Side-chain swaps in a minibinder against a Bacteroidota peptidyl-prolyl cis-trans isomerase

Target sequence: MKKLVSAFMLLTLFVSCSLDKNEVVDYTAQNEQEIKDYLTKNNLTAKRTNSGLYYIINEEGTGEHPTATSNVTVIYKGYFTNGTVFDQSKPEGFTVGLNQVIKGWTEGIPYFKKGGSGVLLVPAHLGYGSFNYGPIPGGSVLLFDIKLVSIN

Starting binder sequence: QIEQLKQEIAELLRQIHEILQKMYREMKEPGSMLRSANVREYQDLQEELLRKRRELEEEERKAAQQ

Co-folded model of the target and the binder:
């Protein structure tokens, strides 16, 4: 009798803990501060968009900007604010439709021109959000060194 | 209202976990994390989940004031 009640209460607590752990967290304010702190620490100046995306143009490039639906080839390195790399393109680049990527790229890559380069600083709500995904912890700010090779 | 929102949140969580499993199965090559047929659906579901969570908090706040 007592053991069954204790087991049932433990199971109920386990389910409640699972629901609490699955509760989504809004990292927007935290990520904003993390990006600002990163920029300050590294003596960088970036532009901020209304979505909370930050970007830096290091090399302007030439020609037209891609659009949110363009097919592009990009050389990139993706890393966290501590510098740990989670993904990187091959030297020939990564070819993709901008309507098939995270929202931070769909918005951010169009700020570049062909041959241009810079950095995207992406809060989690424009990246992979609040849930763990492979090597990316939930709520992570993502940084991308970008070289826009071509608009295809 | 509160119970309906809790049910909607539970369904969104189920859909999010399902999409994450599909995205994880696609993760085999460089760039696969960025490119996925499912990544935009995942982001839309998560945005909706955050919206529903805020609605639930508001309704629970109102109920607590009675």
């Amino acid at each position: 009798m007592k053991k069954l009640v204790s087991a049932f209460m433990l199971l109920t607590l386990f389910v409640s803990c699972s629901l609490d752990k699955n509760e989504v967290v809004d990292y927007t304010a935290q990520n904003e501060q993390e990006i600002k702190d990163y920029l300050t620490k590294n003596n960088l100046t970036a532009k901020r968009t209304n979505s909370g995306l930050y970007y830096i143009i290091n090399e302007e490039g030439t020609g037209e900007h891609p659009t949110a639906t363009s097919n592009v080839t990009v050389i990139y390195k993706g890393y966290f604010t501590n510098g740990t790399v989670f993904d990187q393109s091959k030297p020939e680049g990564f070819t993709v439709g901008l309507n098939q990527v995270i929202k931070g790229w769909t918005e951010g890559i169009p700020y570049f021109k062909k041959g241009g380069s810079g950095v995207l600083l992406v809060p989690a709500h424009l990246g992979y959000g609040s849930f763990n995904y492979g090597p990316i912890p939930g709520g992570s700010v993502l940084l991308f060194d970008i070289k826009l090779v071509s608009i295809n | 209202q509160i119970e309906q929102l809790k049910q909607e949140i539970a369904e969104l969580l189920r859909q999010i976990h399902e999409i994450l499993q599909k995205m994880y199965r696609e993760m085999k090559e460089p760039g696969s994390m960025l490119r996925s047929a499912n990544v935009r659906e995942y982001q839309d579901l998560q945005e909706e989940l955050l919206r529903k969570r805020r609605e639930l908090e508001e309704e629970e706040r109102k109920a607590a004031q009675q």

All structures and outcomes here are computed predictions, and no affinity has been measured.

1. With Arg40Tyr, Gln43Leu and Gln46Tyr in the binder's second helix, predicted binding is reduced. The original side chains hydrogen-bond to the target backbone: Arg40 at Asn99, Gln43 at Lys103, Leu126 and Gly127, and Gln46 at Ser130. Their replacements still touch the target but make none of these bonds. That loss is a likely cause, though no swap can be singled out.

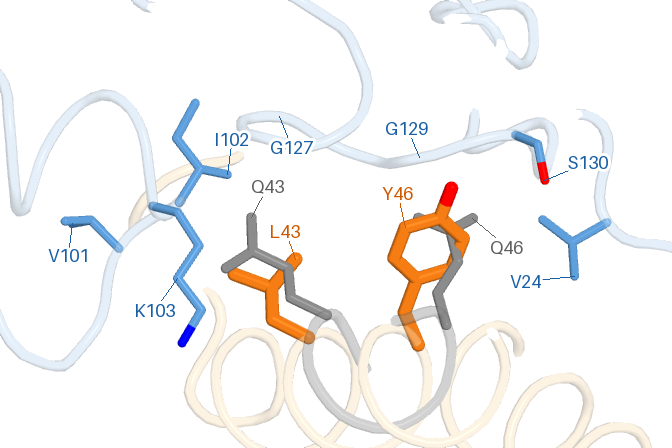
Gln43Leu and Gln46Tyr near target Ile102, Lys103, Gly127 and Ser130, with old side chains gray, new ones orange and target residues blue. Here and below, any dashes link polar atoms that lie close in one sampled model; a bond that most other predictions lack is treated as absent in the text.

2. His17Gln, in the first helix, leaves predicted binding essentially unchanged. The histidine only grazes target Phe131 and the glutamine finds no lasting partner, so little is at stake. The starting design remains the baseline.

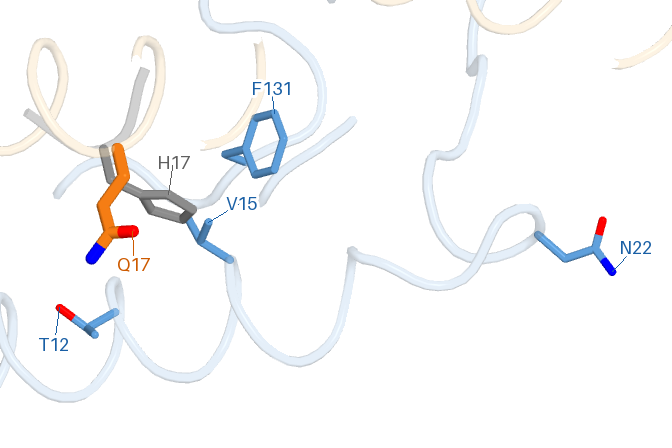
His17Gln with target Val15, Asn22 and Phe131.

3. Tyr42Arg underperforms in silico. In the second helix, Tyr42 lies against target Tyr128 and hydrogen-bonds to its backbone. The arginine variant cannot be placed reliably, so its contacts are unknown, but a flexible, charged chain is plausibly a poor substitute for the ring.

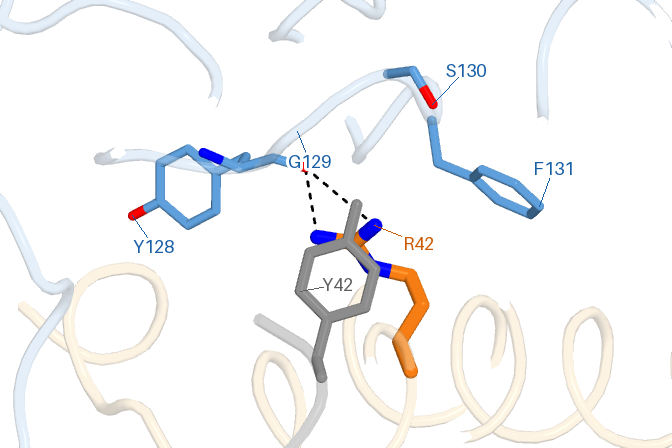
Tyr42Arg beside target Tyr128, Gly129 and Phe131.

4. Val39Leu comes out about level in the prediction. Both side chains reach from the second helix to target Val101, Ile102 and Tyr128, although binder Gln43 loses its bond to the Leu126 backbone. This hydrophobic patch seems to accept the larger residue without rewarding it, and valine stays.

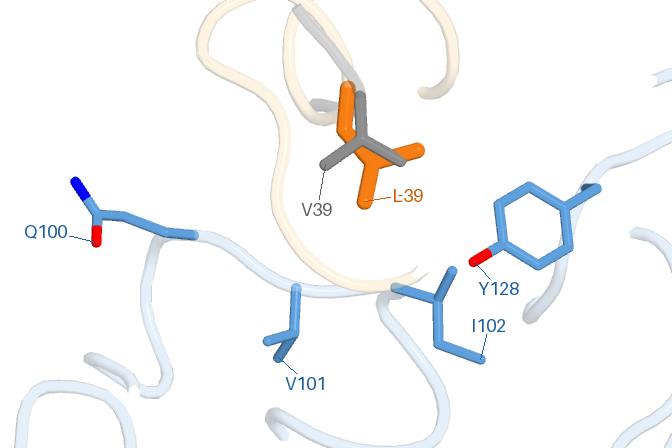
Val39Leu among target Val101, Ile102 and Tyr128.

5. With Met33Ile, in the loop between the helices, the modelled interaction gets stronger. Isoleucine keeps the methionine's backbone hydrogen bond to target Tyr128 and its contacts with Tyr133, Pro135 and Ile136, and adds Phe86 and Asp87. The branched, less flexible side chain probably fits this hollow better. The variant becomes the baseline.

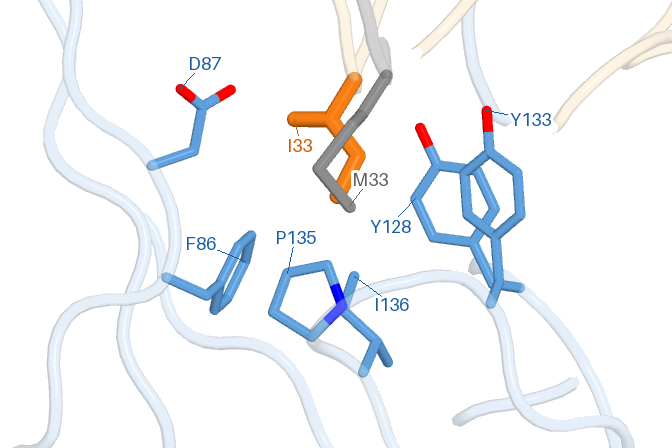
Met33Ile with target Phe86, Asp87, Tyr133, Pro135 and Ile136.

6. The predicted effect of Asn38Pro, early in the second helix, is negative. Neither residue holds on to the target. Elsewhere, binder Met27 leaves target Gly134, while Ile33 gains target Tyr128 and Arg40 gains target Lys103. These mixed changes do not explain the result; proline may constrain the backbone unfavorably.

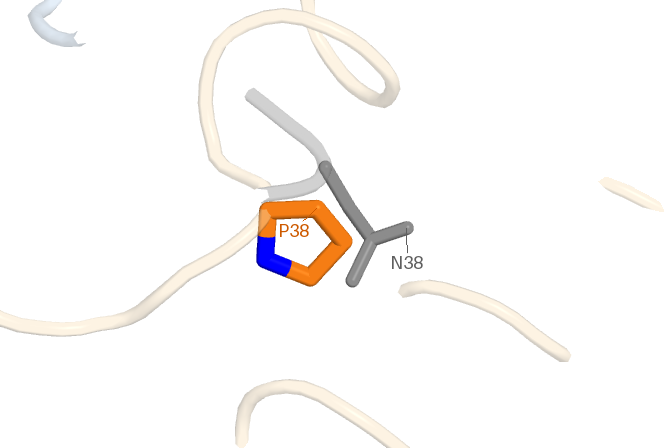
Asn38Pro, with no target residue near enough to be drawn.

7. Met23Trp, in the first helix, comes out behind in the prediction. Methionine touches target Tyr128 and Tyr133 and shares a backbone hydrogen bond with the latter; tryptophan keeps only the packing against Tyr133. Binder Leu20 gains that tyrosine, but Met27 and Tyr42 lose target Gly134 and Phe131, respectively. The rigid indole may be too bulky here.

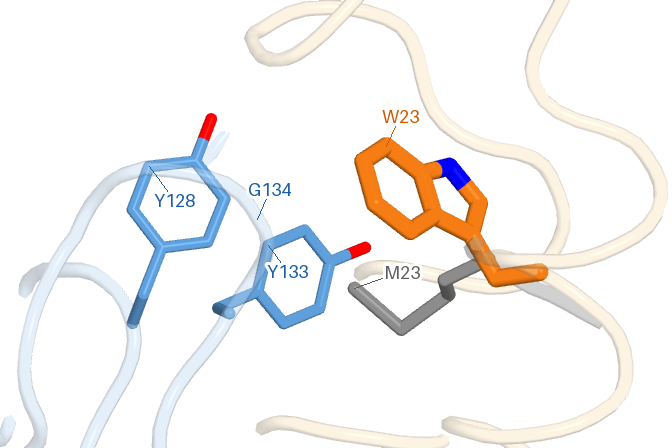
Met23Trp beside target Tyr128, Tyr133 and Gly134.

8. Ile16Glu, Met27Asp and Arg35Ser together make the modelled interaction far weaker. In the baseline's first helix, Ile16 covers target Phe131, and Met27 covers Tyr133, Gly134 and Pro135. In the loop, Arg35 rests on target Phe94 and Val96 and bonds to the Thr95 backbone. The variant has no dependable placement. Carboxylates facing nonpolar surface are likely costly, but the swaps cannot be separated.

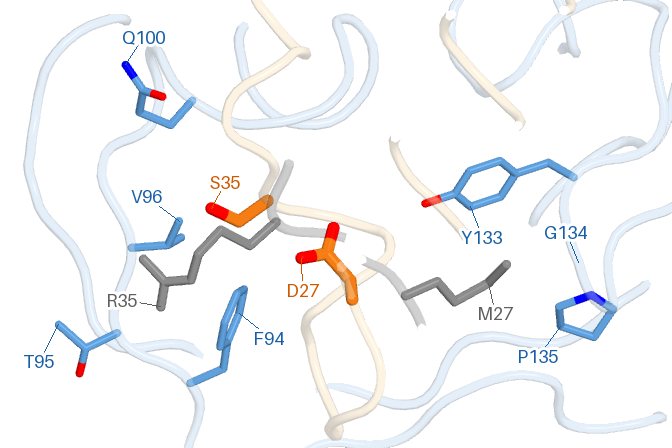
Met27Asp and Arg35Ser with target Phe94, Thr95, Val96, Tyr133 and Pro135.

9. For Arg54Lys, in the second helix, the predicted effect is neutral. Lysine preserves the salt bridge with target Asp26, suggesting that either positive side chain will serve. Some packing shifts elsewhere with little net consequence, and the baseline keeps arginine.

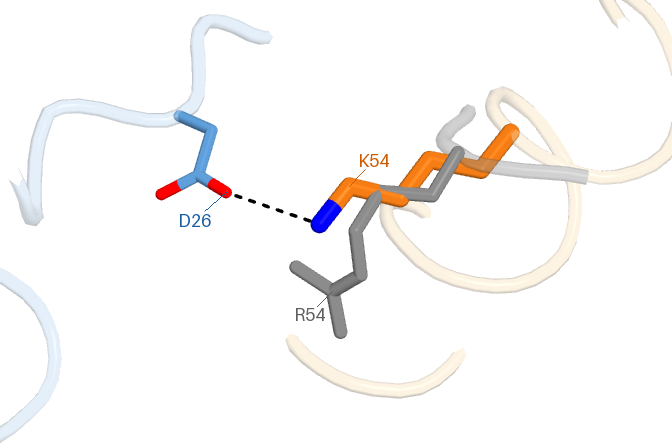
Arg54Lys opposite target Asp26.

10. Combining His17Gln, Arg35Glu and Arg40His greatly improves predicted binding. Gln17 merely brushes target Val15. Glu35 keeps the packing against target Phe94 and Val96 but loses the Thr95 bond. His40 retains the arginine's contact with target Asn99 and its hydrogen bonds to Thr106 and the Val101 backbone, and also touches Lys103. Binder Ser36 gains a backbone-to-backbone bond with target Gln100, and Gln46 bonds to the target's Tyr128 backbone.

Removing positive charge near Lys103 may help. His17Gln was neutral alone, which hints at the other swaps without isolating either. All three enter the baseline.

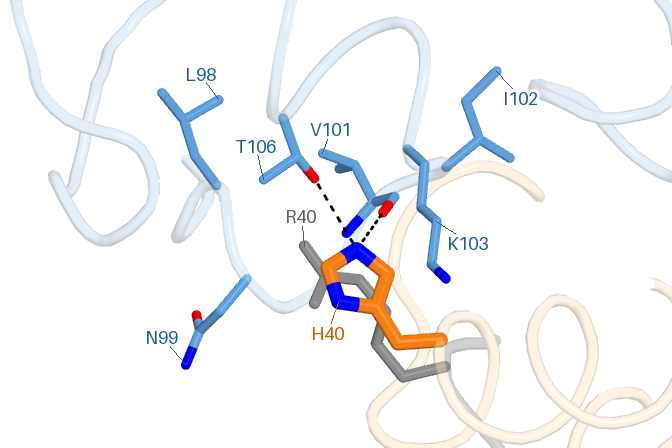
Arg40His with target Asn99, Val101, Lys103 and Thr106.

11. Glu29Gln makes no appreciable difference in silico. This loop position has no steady contact with the target, charged or neutral, and the swap is not kept.

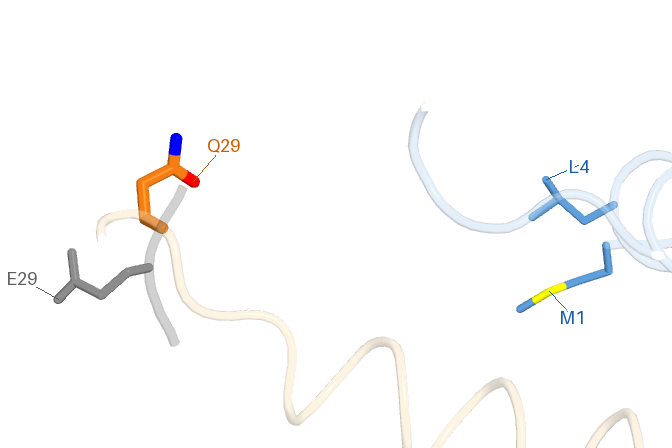
Glu29Gln with target Met1 and Leu4.

12. Tyr42Trp, Gln46Met and Arg53Ile, all in the second helix, fall far behind in the prediction. The new side chains stay against the target, but hydrogen bonds to its backbone disappear: from Tyr42 to Tyr128, from Gln46 to Tyr128 and Ser130, and from Arg53 to Val24. The binder also shifts position. As in variant 1, packing appears unable to replace polar anchoring.

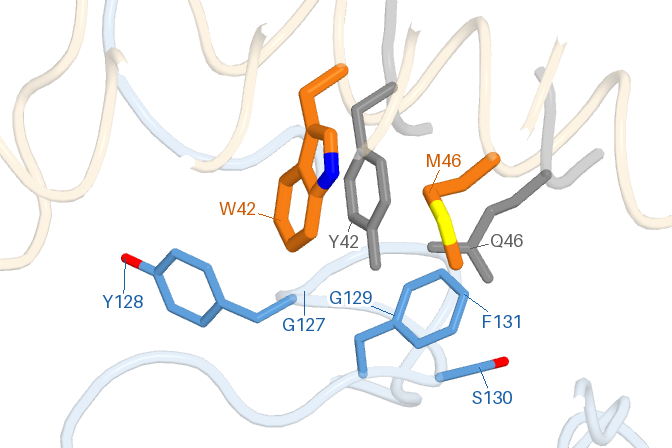
Tyr42Trp and Gln46Met along target Tyr128, Gly129, Ser130 and Phe131.

13. With Leu34Trp, Ala37Asn and Arg53Phe, predicted binding is sharply reduced. Loop residue Leu34 sits in an aromatic pocket formed by target Tyr76, Phe94, Trp105, Tyr128 and Phe144. Tryptophan loses Tyr128, adds Ile102 and hydrogen-bonds to Tyr76 and Asp87. Nearby, Asn37 bonds to target Gln100, which alanine hardly reached, while Phe53 loses the bond to target Val24.

The binder moves, and its Gln46 lets go of the target backbone. The larger pocket residue may force that movement, so that new bonds come at the expense of existing ones, but it is not tested alone.

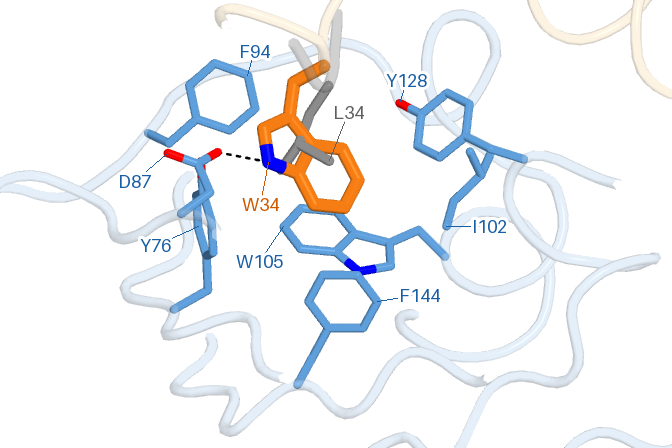
Leu34Trp among target Tyr76, Asp87, Phe94, Trp105, Tyr128 and Phe144.

14. Leu13Thr, Tyr42Asn and Arg53Lys underperform badly in silico. In the first helix, Thr13 settles against target Phe131, which leucine only skimmed, and Lys53 preserves the arginine's contacts with target Val24. Asn42, however, loses the hydrogen bond to target Tyr128 and scarcely reaches it, and binder Leu34 also loses that residue. Given variant 3, removing Tyr42 is the likeliest cause.

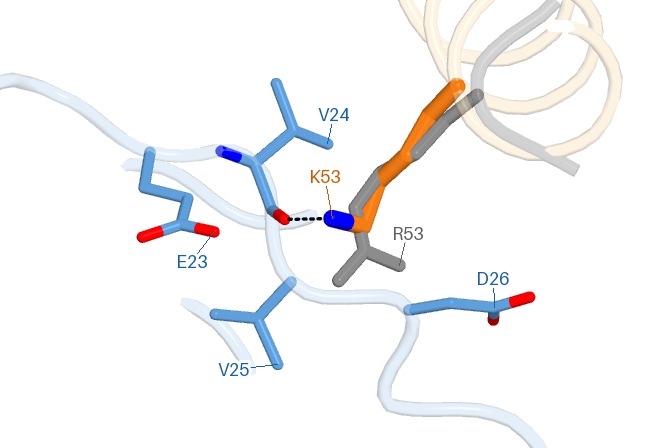
Arg53Lys near target Glu23, Val24 and Asp26.

15. The predicted effect of Gln21Asn, Met27Ala and Asp44Gly is strongly negative. Position 21, in the first helix, has no stable partner either way. Ala27 falls short of target Tyr133, and Gly44 gives up the salt bridge with target Lys103, which binder His40 also stops touching. Either loss could matter, and glycine may loosen the second helix as well.

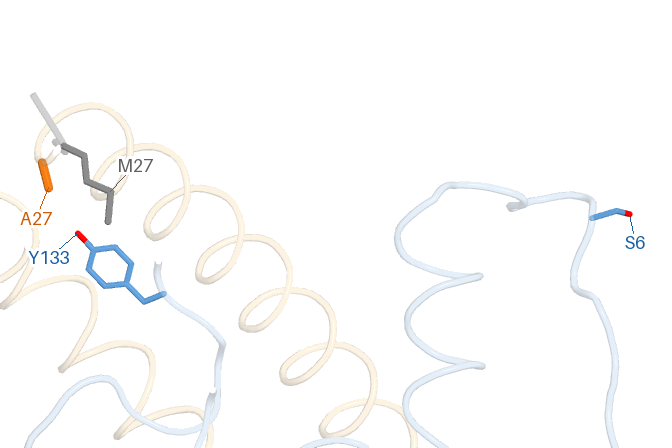
Met27Ala with target Ser6 and Tyr133.

16. Leu49Ala, in the second helix, outperforms the baseline in silico. Leucine touches target Val24 and Phe131, and alanine only Val24, against which binder Arg53 no longer packs. In exchange, binder Leu13 reaches target Asn22 and Glu23, and Gln17 hydrogen-bonds to Asn22. The smaller side chain may let this target loop settle against the first helix. Ala49 joins the baseline.

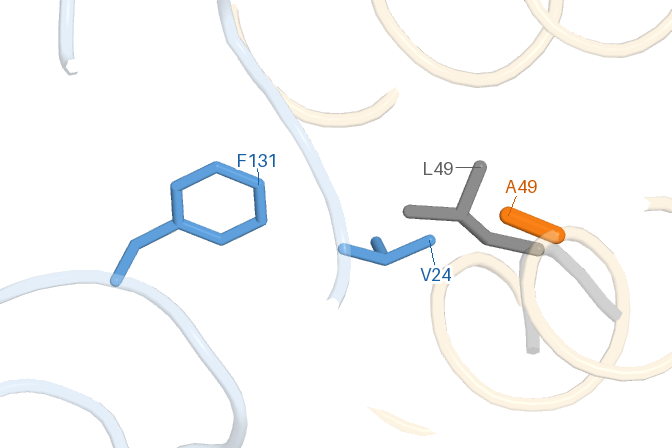
Leu49Ala beside target Val24 and Phe131.

17. With Ile16Val, Leu20Val and Ala49Arg, the modelled interaction gets much weaker. Val16 nearly loses target Phe131, although Val20 touches it as well as Tyr133, and Arg49 still meets Val24. Binder Ile33 gains contacts, but Leu13 loses target Glu23, Gln17 loses Asn22, and Met23 loses Tyr128. Restored bulk at position 49 may undo the previous gain, and valines are less suited to a helix; neither explanation is isolated.

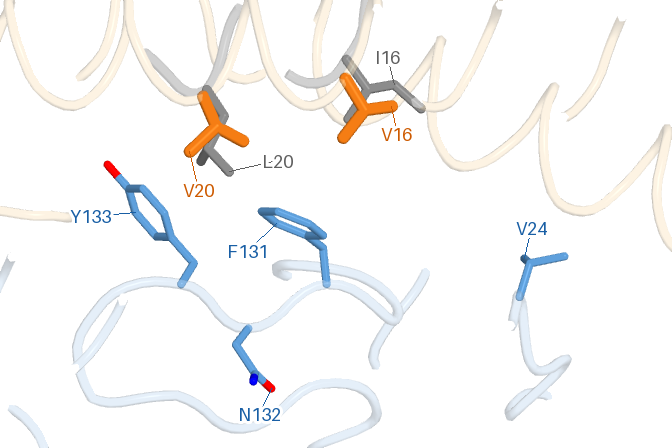
Ile16Val and Leu20Val with target Phe131, Asn132 and Tyr133.

The best design is variant 16, which carries His17Gln, Met33Ile, Arg35Glu, Arg40His and Leu49Ala. It comes out far ahead of the starting design in the prediction, with a confidently modelled interface.

Final binder sequence: QIEQLKQEIAELLRQIQEILQKMYREMKEPGSILESANVHEYQDLQEEALRKRRELEEEERKAAQQ

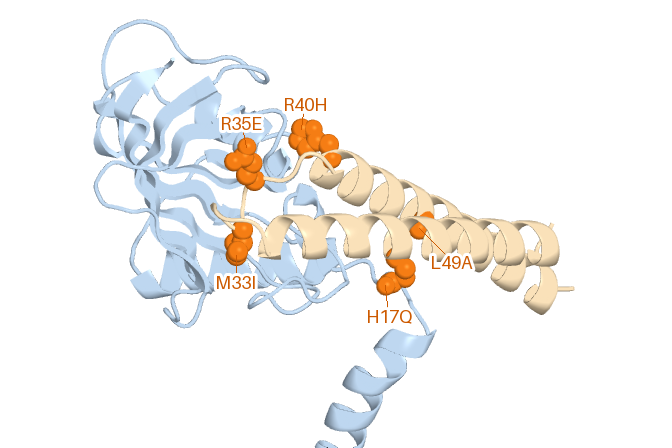
The final complex, with the target pale blue, the binder pale orange and side chains that differ from the start as orange spheres.

The predictions favor a binder that joins well-fitted hydrophobic side chains to polar anchors. In the loop, Leu34 occupies the target's aromatic pocket, with branched Ile33 alongside at target Asp87 and Pro135. From the first helix, Ile16, Leu20, Met23 and Met27 cover target Tyr128, Phe131 and Tyr133. Valine or leucine suits position 39.

In the second helix, the models favor Tyr42, Gln43 and Gln46 for hydrogen bonds to the target backbone, chiefly from Leu126 to Ser130. They also retain an acid at 44 facing target Lys103 and a positive residue at 54 facing target Asp26. A small residue is favored at 49, while Glu35 and His40 are supported only as part of a combination.

The predictions argue against replacing Tyr42, putting tryptophan at 23 or putting proline at 38. On the less specific evidence of combined swaps, they also disfavor trading backbone hydrogen bonds for nonpolar bulk, enlarging Leu34, and shortening or charging the first helix's hydrophobic side chains.